# Side chains at the interface of a minibinder and 3-dehydroquinate dehydratase

The target is 3-dehydroquinate dehydratase: MSFDQRKVEINKQMILMPINTGVSEKDILKQAEEKKLQPEMMEWRIDYFKDVVLMNRLLEVTGKVKNVMGTIPILITFRSQKFGGKTELDSEDAYLNLVKIVIDFKLGYAVDIEQGHVSDRVKGLIKDAKSKEVQVVLF

The starting minibinder: SLTKAEKKAIKAVQLAELDKLGKELKALLKEAESKKLKKELKEYLINLTKFLLAAVVFAKSYTNNKAIQKQIDGIKKAIKEIKEGLAQ

Structure prediction before any mutation:
């Protein structure tokens, strides 16, 4: 198996996308260069990024990833440790606030939202994403 | 290893620092909004400052002292960069 992949429905279209699991900035950009050869979409598992909780680093690396990907859309996924993610966020608020940042600042074309959290907060994030024209992938 | 009371005391200091950084960022936002800057630079500095205000909120979501401190240090570095941009 050459690539980790995920199949999701976006706008009533099933999309099979390679998954970027880079740990360092260098690895993330290398995987982006490799995965842009599949032009539909890339999922970026930002929970693998060692500096993901440092917002200045997240913003900086996101800009570089977008530059590499060009017009190829990006699904941004932070997989919480509860669901097998690679970076510990030690509160539900940290997860929800990180997802809100991804939405509010349009870090990606689409965002993964885990439904296993307080439902009013999850509904709020879905509503925010819609208003920002950020596509939602529910987990 | 640190006791529960020691972790709580460290977090209290860290939260106070985040509040101080938030106040500084709010002042920088006002400065960026009022300063006569090229449109692109002005929009960039305003958006970056707003992003860092959200980063302060995000940092307060943590309970792990080391993770909070890394966030504080990153915000301080980015504030230096905002100030340099405003000085242009």
């Amino acid at each position: 198996m050459s690539f980790d992949q995920r199949k999701v429905e976006i706008n009533k279209q099933m999309i099979l996308m390679p998954i970027n699991t880079g740990v360092s900035e260098k690895d993330i950009l290398k995987q982006a260069e490799e995965k842009k050869l599949q032009p539909e979409m890339m999922e970026w598992r930002i929970d693998y990024f060692k500096d993901v909780v440092l917002m200045n680093r997240l913003l900086e690396v996101t800009g570089k990833v977008k530059n590499v990907m060009g017009t190829i859309p990006i699904l941004i996924t932070f997989r919480s440790q509860k669901f097998g993610g690679k970076t510990e966020l030690d509160s539900e608020d940290a997860y929800l606030n990180l997802v809100k940042i991804v939405i509010d600042f349009k870090l990606g074309y689409a965002v993964d939202i885990e439904q296993g959290h307080v439902s009013d907060r999850v509904k709020g994030l879905i509503k925010d994403a819609k208003s920002k024209e950020v596509q939602v992938v529910l987990f | 290893s640190l006791t529960k009371a020691e972790k709580k005391a460290i977090k209290a200091v860290q939260l106070a620092e985040l509040d101080k950084l938030g106040k500084e960022l709010k002042a920088l936002l006002k400065e960026a909004e009022s300063k006569k800057l090229k449109k692109e630079l002005k929009e960039y500095l305003i958006n970056l400052t707003k992003f860092l205000l959200a980063a302060v909120v995000f940092a307060k979501s943590y309970t792990n002292n080391k993770a909070i401190q890394k966030q504080i240090d990153g915000i301080k570095k980015a504030i230096k960069e905002i100030k340099e941009g405003l000085a242009q």

All structures and changes in binding described here are computed, not measured.

## Helix 3 beside target L54

Binder K70, in helix 3, rests against target L54. Would a candidate with K to Q at position 70 be expected to outcompete the starting design?

Plausibly not; they look evenly matched. Q70 only grazes L54, which suggests that the lysine's packing contributes little. The starting design remains the parent, the best design so far, on which each edit is made.

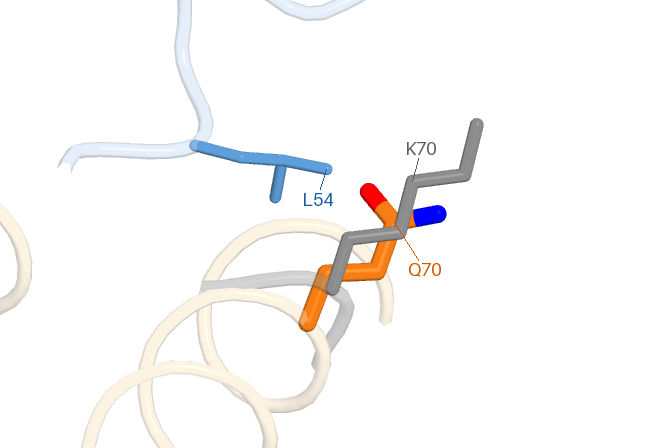
K to Q at position 70 beside target L54, with the old side chain gray, the new one orange and the target residue blue. Only one of the repeated predictions is pictured each time, with dashes for its possible hydrogen bonds; the text follows the consensus of the predictions, so the two can differ.

What is the predicted binding consequence of K to L at position 70, replacing the same lysine against target L54?

Binding is essentially unaltered, and the parent stays. Although leucine is hydrophobic, it makes only glancing contact with L54.

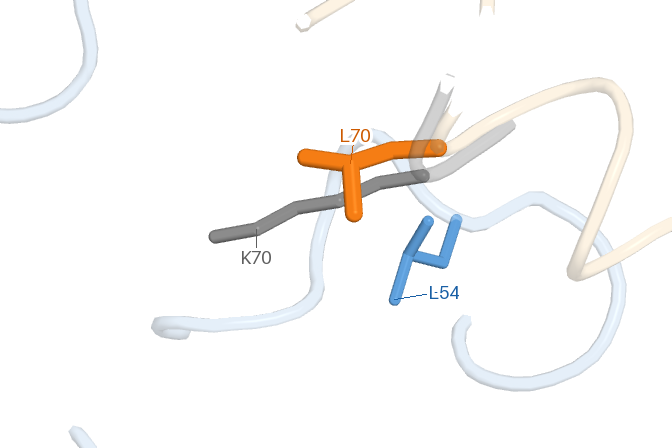
K to L at position 70, with target L54.

## Helix 2 and the adjoining loop

Binder F58, in helix 2, sits among target V53, M55, A94, N97, L98 and I101. Is a candidate with F to G at position 58 predicted to be a stronger binder than the parent?

No, weaker. G58 just brushes N97, and binder S61 and Y62 lose their packing on target A94 and V53, respectively. Removing the ring probably leaves a cavity that new contacts elsewhere, with target D90 and N56, cannot offset.

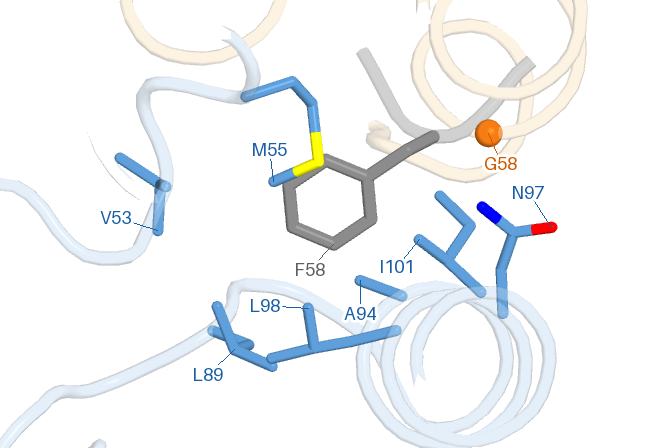
F to G at position 58, with target V53, M55, L89, A94, N97, L98 and I101.

What does R in place of F at position 58, in that mostly nonpolar pocket, do to the modelled strength of the complex?

It weakens it greatly. No reliable bound arrangement emerges, so there are no new contacts to read. A likely cause is the cost of burying a charge among hydrophobic side chains.

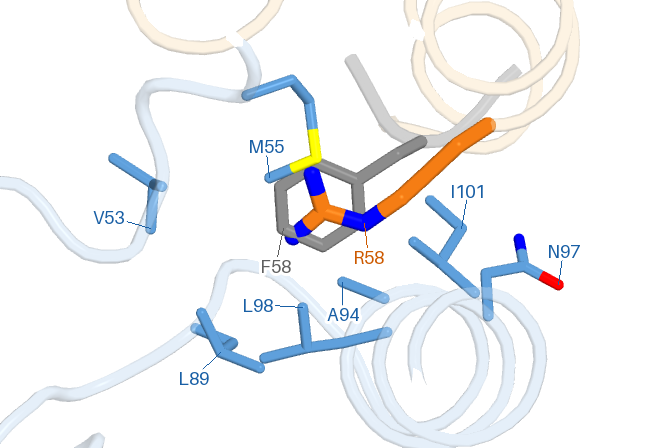
F to R at position 58, with target V53, M55, L89, A94, N97, L98 and I101.

Binder A55, in helix 2, lies against target M55. After A to T at position 55, is the binder expected to attach better?

No, about as before, so the edit is not kept. T55 also meets the methionine, suggesting room for a slightly larger side chain but no reward for it.

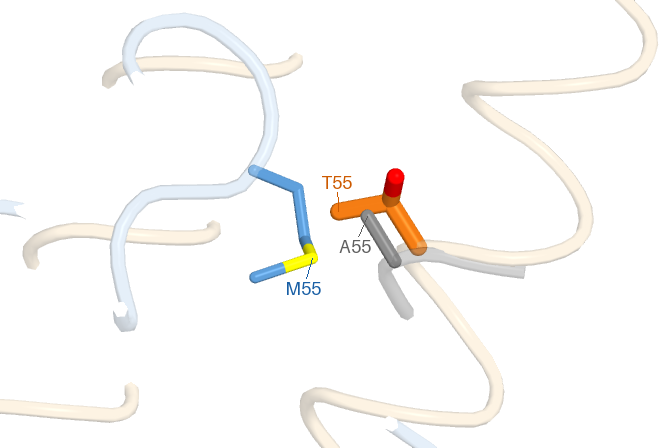
A to T at binder position 55, with target M55.

Would F to I at position 58, replacing the ring that spans the target pocket from V53 to I101, give a candidate predicted to outcompete the parent?

No, plausibly it would lose by a wide margin. I58 packs against only target N97 and I101, and the surrounding contacts shift as they do with glycine. Hydrophobicity alone seems insufficient: a short, branched side chain lacks the ring's reach and flat shape.

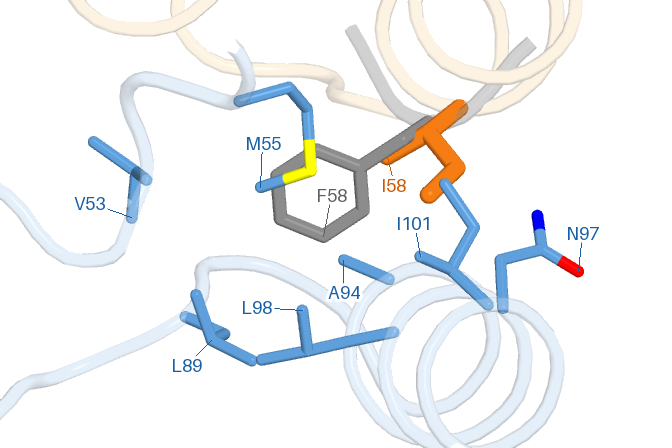
F to I at position 58, with target V53, M55, L89, A94, N97, L98 and I101.

Binder V57, in helix 2, only skims target N97. How would you summarise the computed effect of V to Q at position 57?

Binding is about the same, and the parent stands. Q57 finds no lasting partner on the target, so this position probably lies at the margin of the interface.

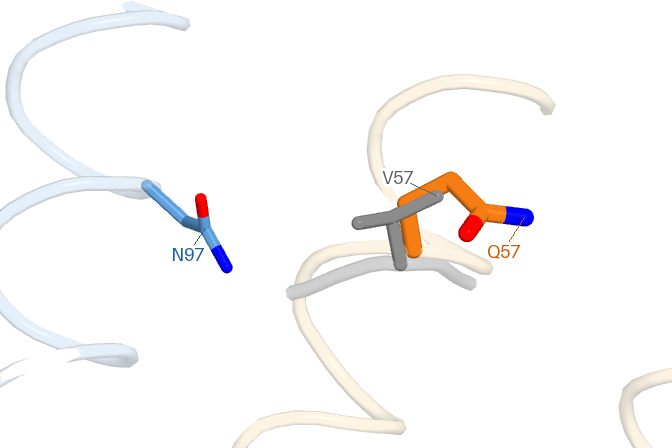
V to Q at position 57, with target N97.

Binder Y62, in the loop after helix 2, leans on target V53, L89 and A94. Does Y to K at position 62 make a stronger predicted binder than the parent?

No, a weaker one. K62 makes only faint contact with target V53 and D90. Lying near an acidic residue apparently does not repay the lost packing, and a charge may suit this nonpolar patch poorly.

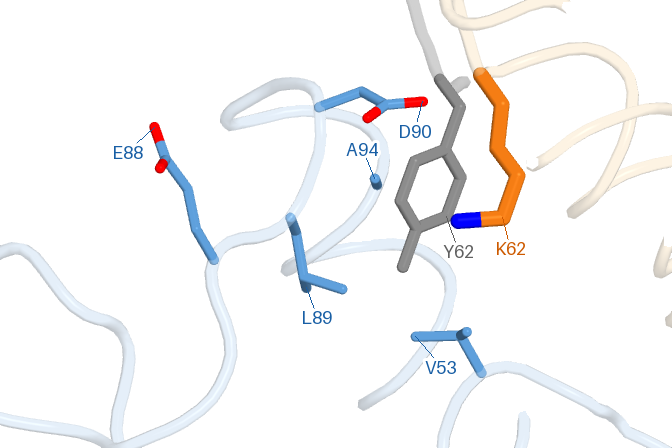
Y to K at position 62, with target V53, E88, L89, D90 and A94.

## Helix 2 against the target's helices

Binder L48, in helix 2, hardly reaches target L59. What does L to Y at position 48 do to the predicted strength of the complex?

It strengthens it, and this candidate becomes the parent. Y48 settles against L59, probably because the longer aromatic side chain closes a gap that leucine leaves open.

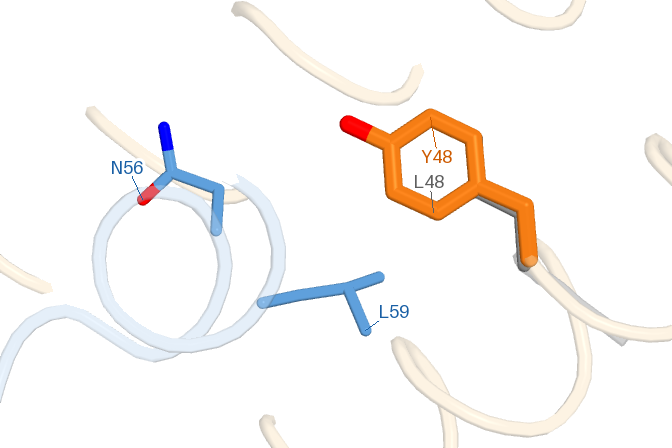
L to Y at position 48, with target N56 and L59.

Binder F58 still contacts target V53, M55, A94, N97, L98 and I101. After F to W at position 58, does the modelled binder attach better?

No, it attaches far less well. W58 keeps those partners and adds a hydrogen bond to the backbone of A94, while binder S61 loses its packing on that residue. The contacts do not explain so large a drop, though the bigger ring may strain the fit.

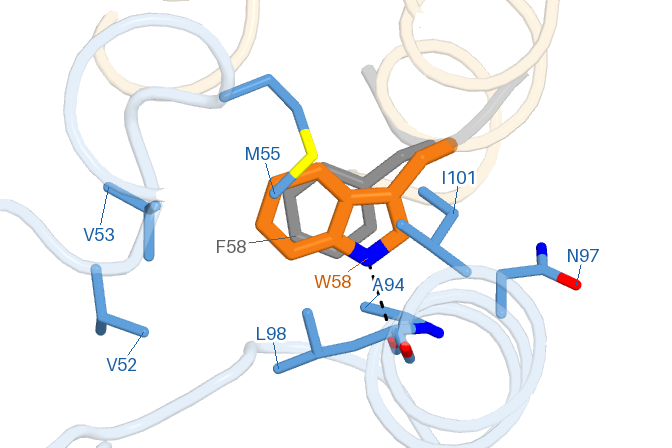
F to W at position 58, with target V52, V53, M55, A94, N97, L98 and I101.

The parent's Y48 rests on target L59. Would a candidate with Y to F at position 48 be expected to outcompete it?

No, plausibly it would lose, so tyrosine stays. F48 still packs against L59. The difference points to tyrosine's hydroxyl group, although the contacts reveal no specific role for it.

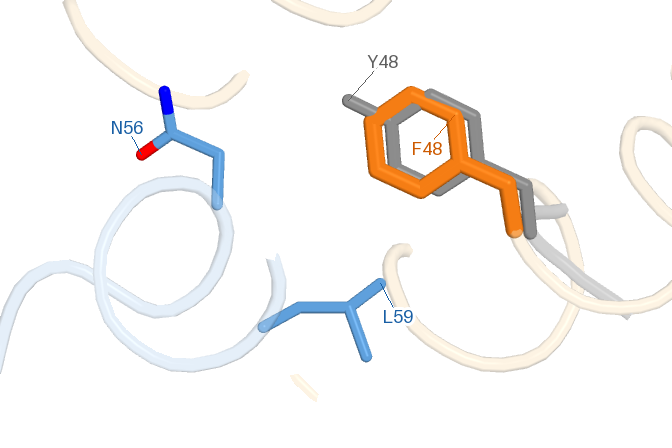
Y to F at position 48, with target N56 and L59.

Binder F51, in helix 2, nestles among target M55, L59, I101 and F105. What is the predicted consequence of F to N at position 51?

Binding is sharply reduced, and the candidate cannot be placed on the target with confidence. A small polar amide is probably a poor substitute for a ring in this hydrophobic cluster.

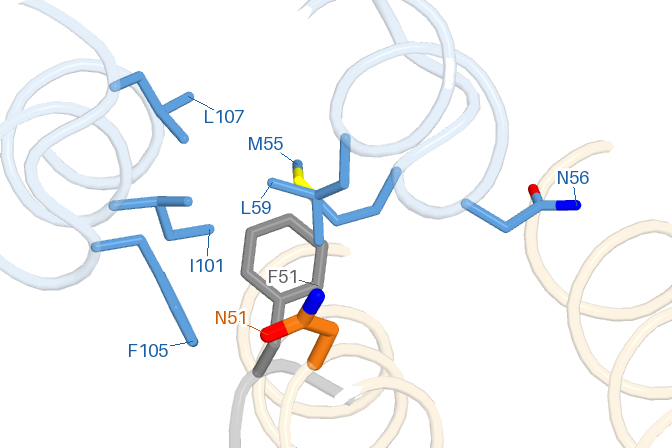
F to N at position 51, with target M55, N56, L59, I101, F105 and L107.

Binder L52, in helix 2, has no consistent contact with the target. Is a candidate with L to Q at position 52 computed to be a stronger binder than the parent?

Yes, stronger, and Q52 is carried forward with Y48. The glutamine hydrogen-bonds to target N56, as does the backbone of binder G74. Binder K70 and Q71 also regain contacts with target L54 and M55, respectively. Giving N56 a polar partner may help seat both binder helices.

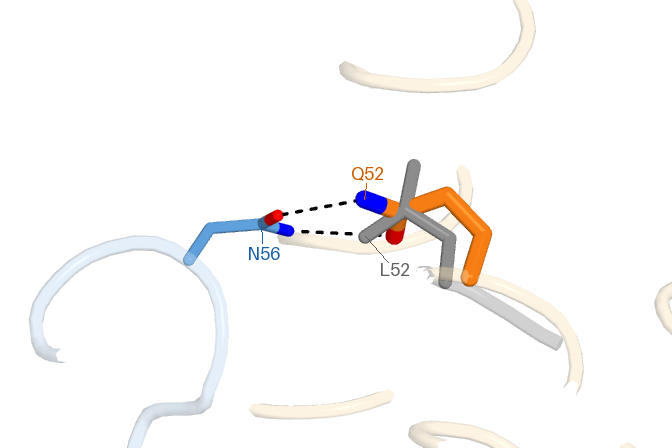
L to Q at position 52, with target N56.

Binder A54, in helix 2, touches target I101 and F105. What does A to F at position 54 do to the modelled strength of the complex?

It weakens it severely, and the edit is dropped. F54 keeps both partners and also reaches target K100 and D104. Despite the added contacts, the ring probably wedges apart surfaces that alanine lets sit close together.

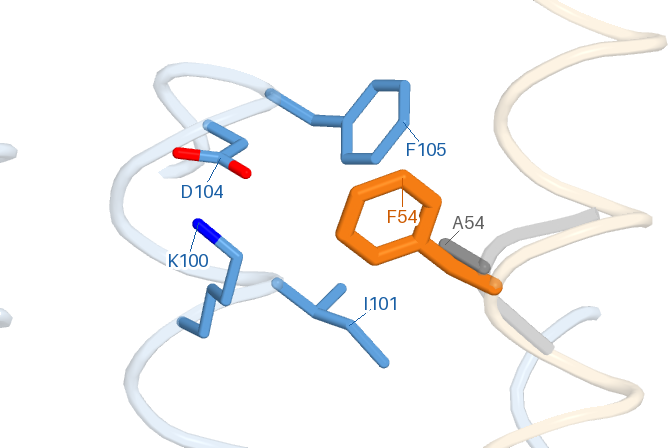
A to F at position 54, with target K100, I101, D104 and F105.

## Around target V53 and M55

Binder Q71, in helix 3, hydrogen-bonds to the backbone of target V53 and M55. After Q to N at position 71, is the binder predicted to attach better?

Yes, it attaches far better, and N71 joins Y48 and Q52 in the parent. Asparagine keeps those hydrogen bonds and adds packing against target L54, although binder F58 loses contact with target I101. The shorter amide may draw helix 3 closer to the target loop, with less flexibility to give up on binding.

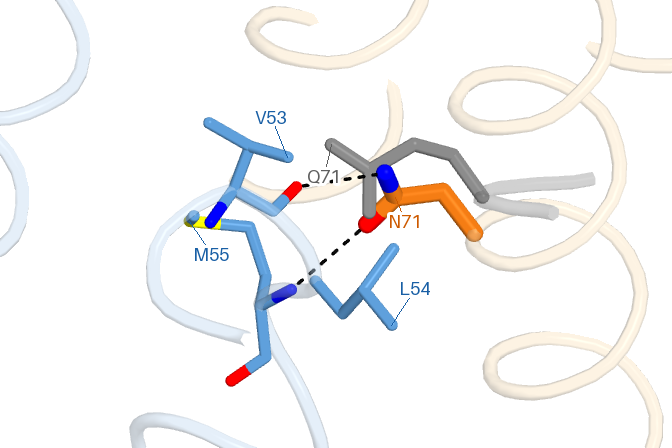
Q to N at position 71, with target V53, L54 and M55.

Binder F51 bridges target M55, L59, I101 and F105. Would a candidate with F to V at position 51 be expected to outcompete the parent?

No, plausibly it would lose. V51 holds on to only L59 and F105, and binder Y48, F58 and N71 lose their packing on target L59, N97 and L54, respectively. Valine seems too small for this site, with effects that spread along the interface.

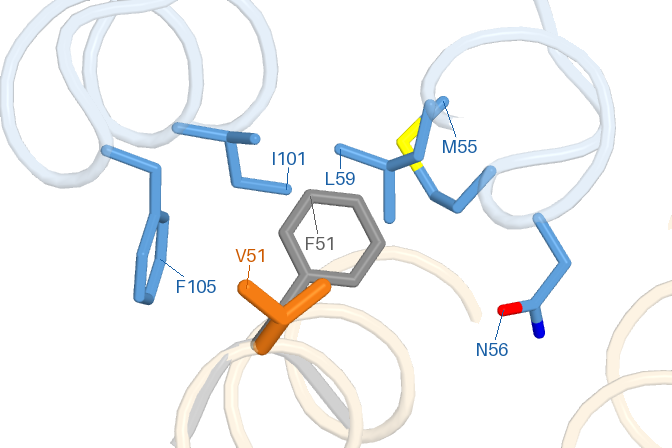
F to V at position 51, with target M55, N56, L59, I101 and F105.

In the binder's loop, Y62 now lies against target V53, L89, D90 and A94. How would you summarise the predicted effect of Y to I at position 62?

Binding is little changed, so the parent keeps tyrosine. I62 only brushes V53 and A94. Binder S61 gains packing on target A94, while binder N64 loses its backbone hydrogen bond to target D90. Set beside the lysine result, this suggests that nonpolar character matters more here than the ring itself.

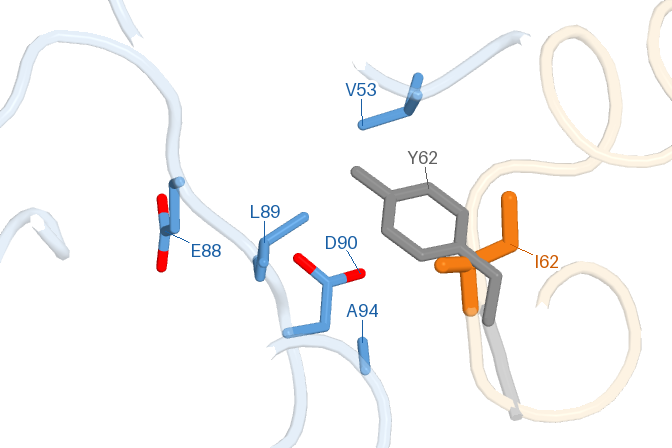
Y to I at position 62, with target V53, E88, L89, D90 and A94.

## The interface as a whole

The best design carries L to Y at position 48, L to Q at position 52 and Q to N at position 71. It is predicted to bind far better than the starting design, with a confidently modelled interface.

Its sequence: SLTKAEKKAIKAVQLAELDKLGKELKALLKEAESKKLKKELKEYLINYTKFQLAAVVFAKSYTNNKAIQKNIDGIKKAIKEIKEGLAQ

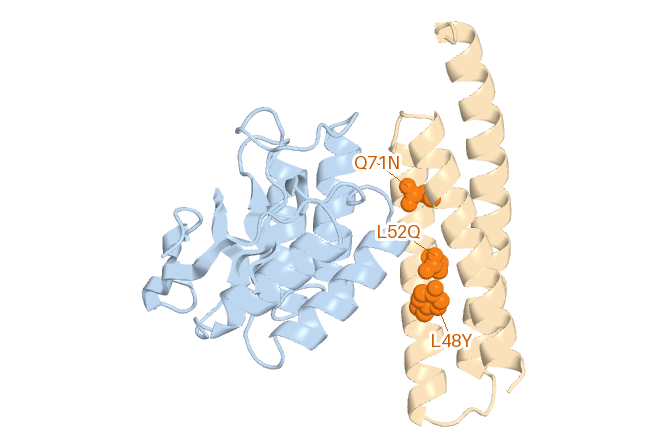
The whole final complex, with the target pale blue, the binder pale orange and the side chains that differ from the start as orange spheres.

The predictions favor a hydrophobic core carried by binder F51 and F58, facing the target surface around M55, L59, L98, I101 and F105. Phenylalanine beats every replacement tried at both positions. Between them, position 54 does much better with alanine than with a ring, and at position 48 tyrosine suits target L59 better than leucine or phenylalanine.

Around that core, they favor well-placed amides: binder Q52 for target N56, and the short N71 for the backbone of target V53 and M55. Binder position 62 accepts tyrosine or isoleucine, while the edits tried at binder positions 55, 57 and 70 make little difference.

They argue against positive charge at binder positions 58 and 62, a small or polar residue at 51, a smaller or larger side chain at 58, and bulk at 54.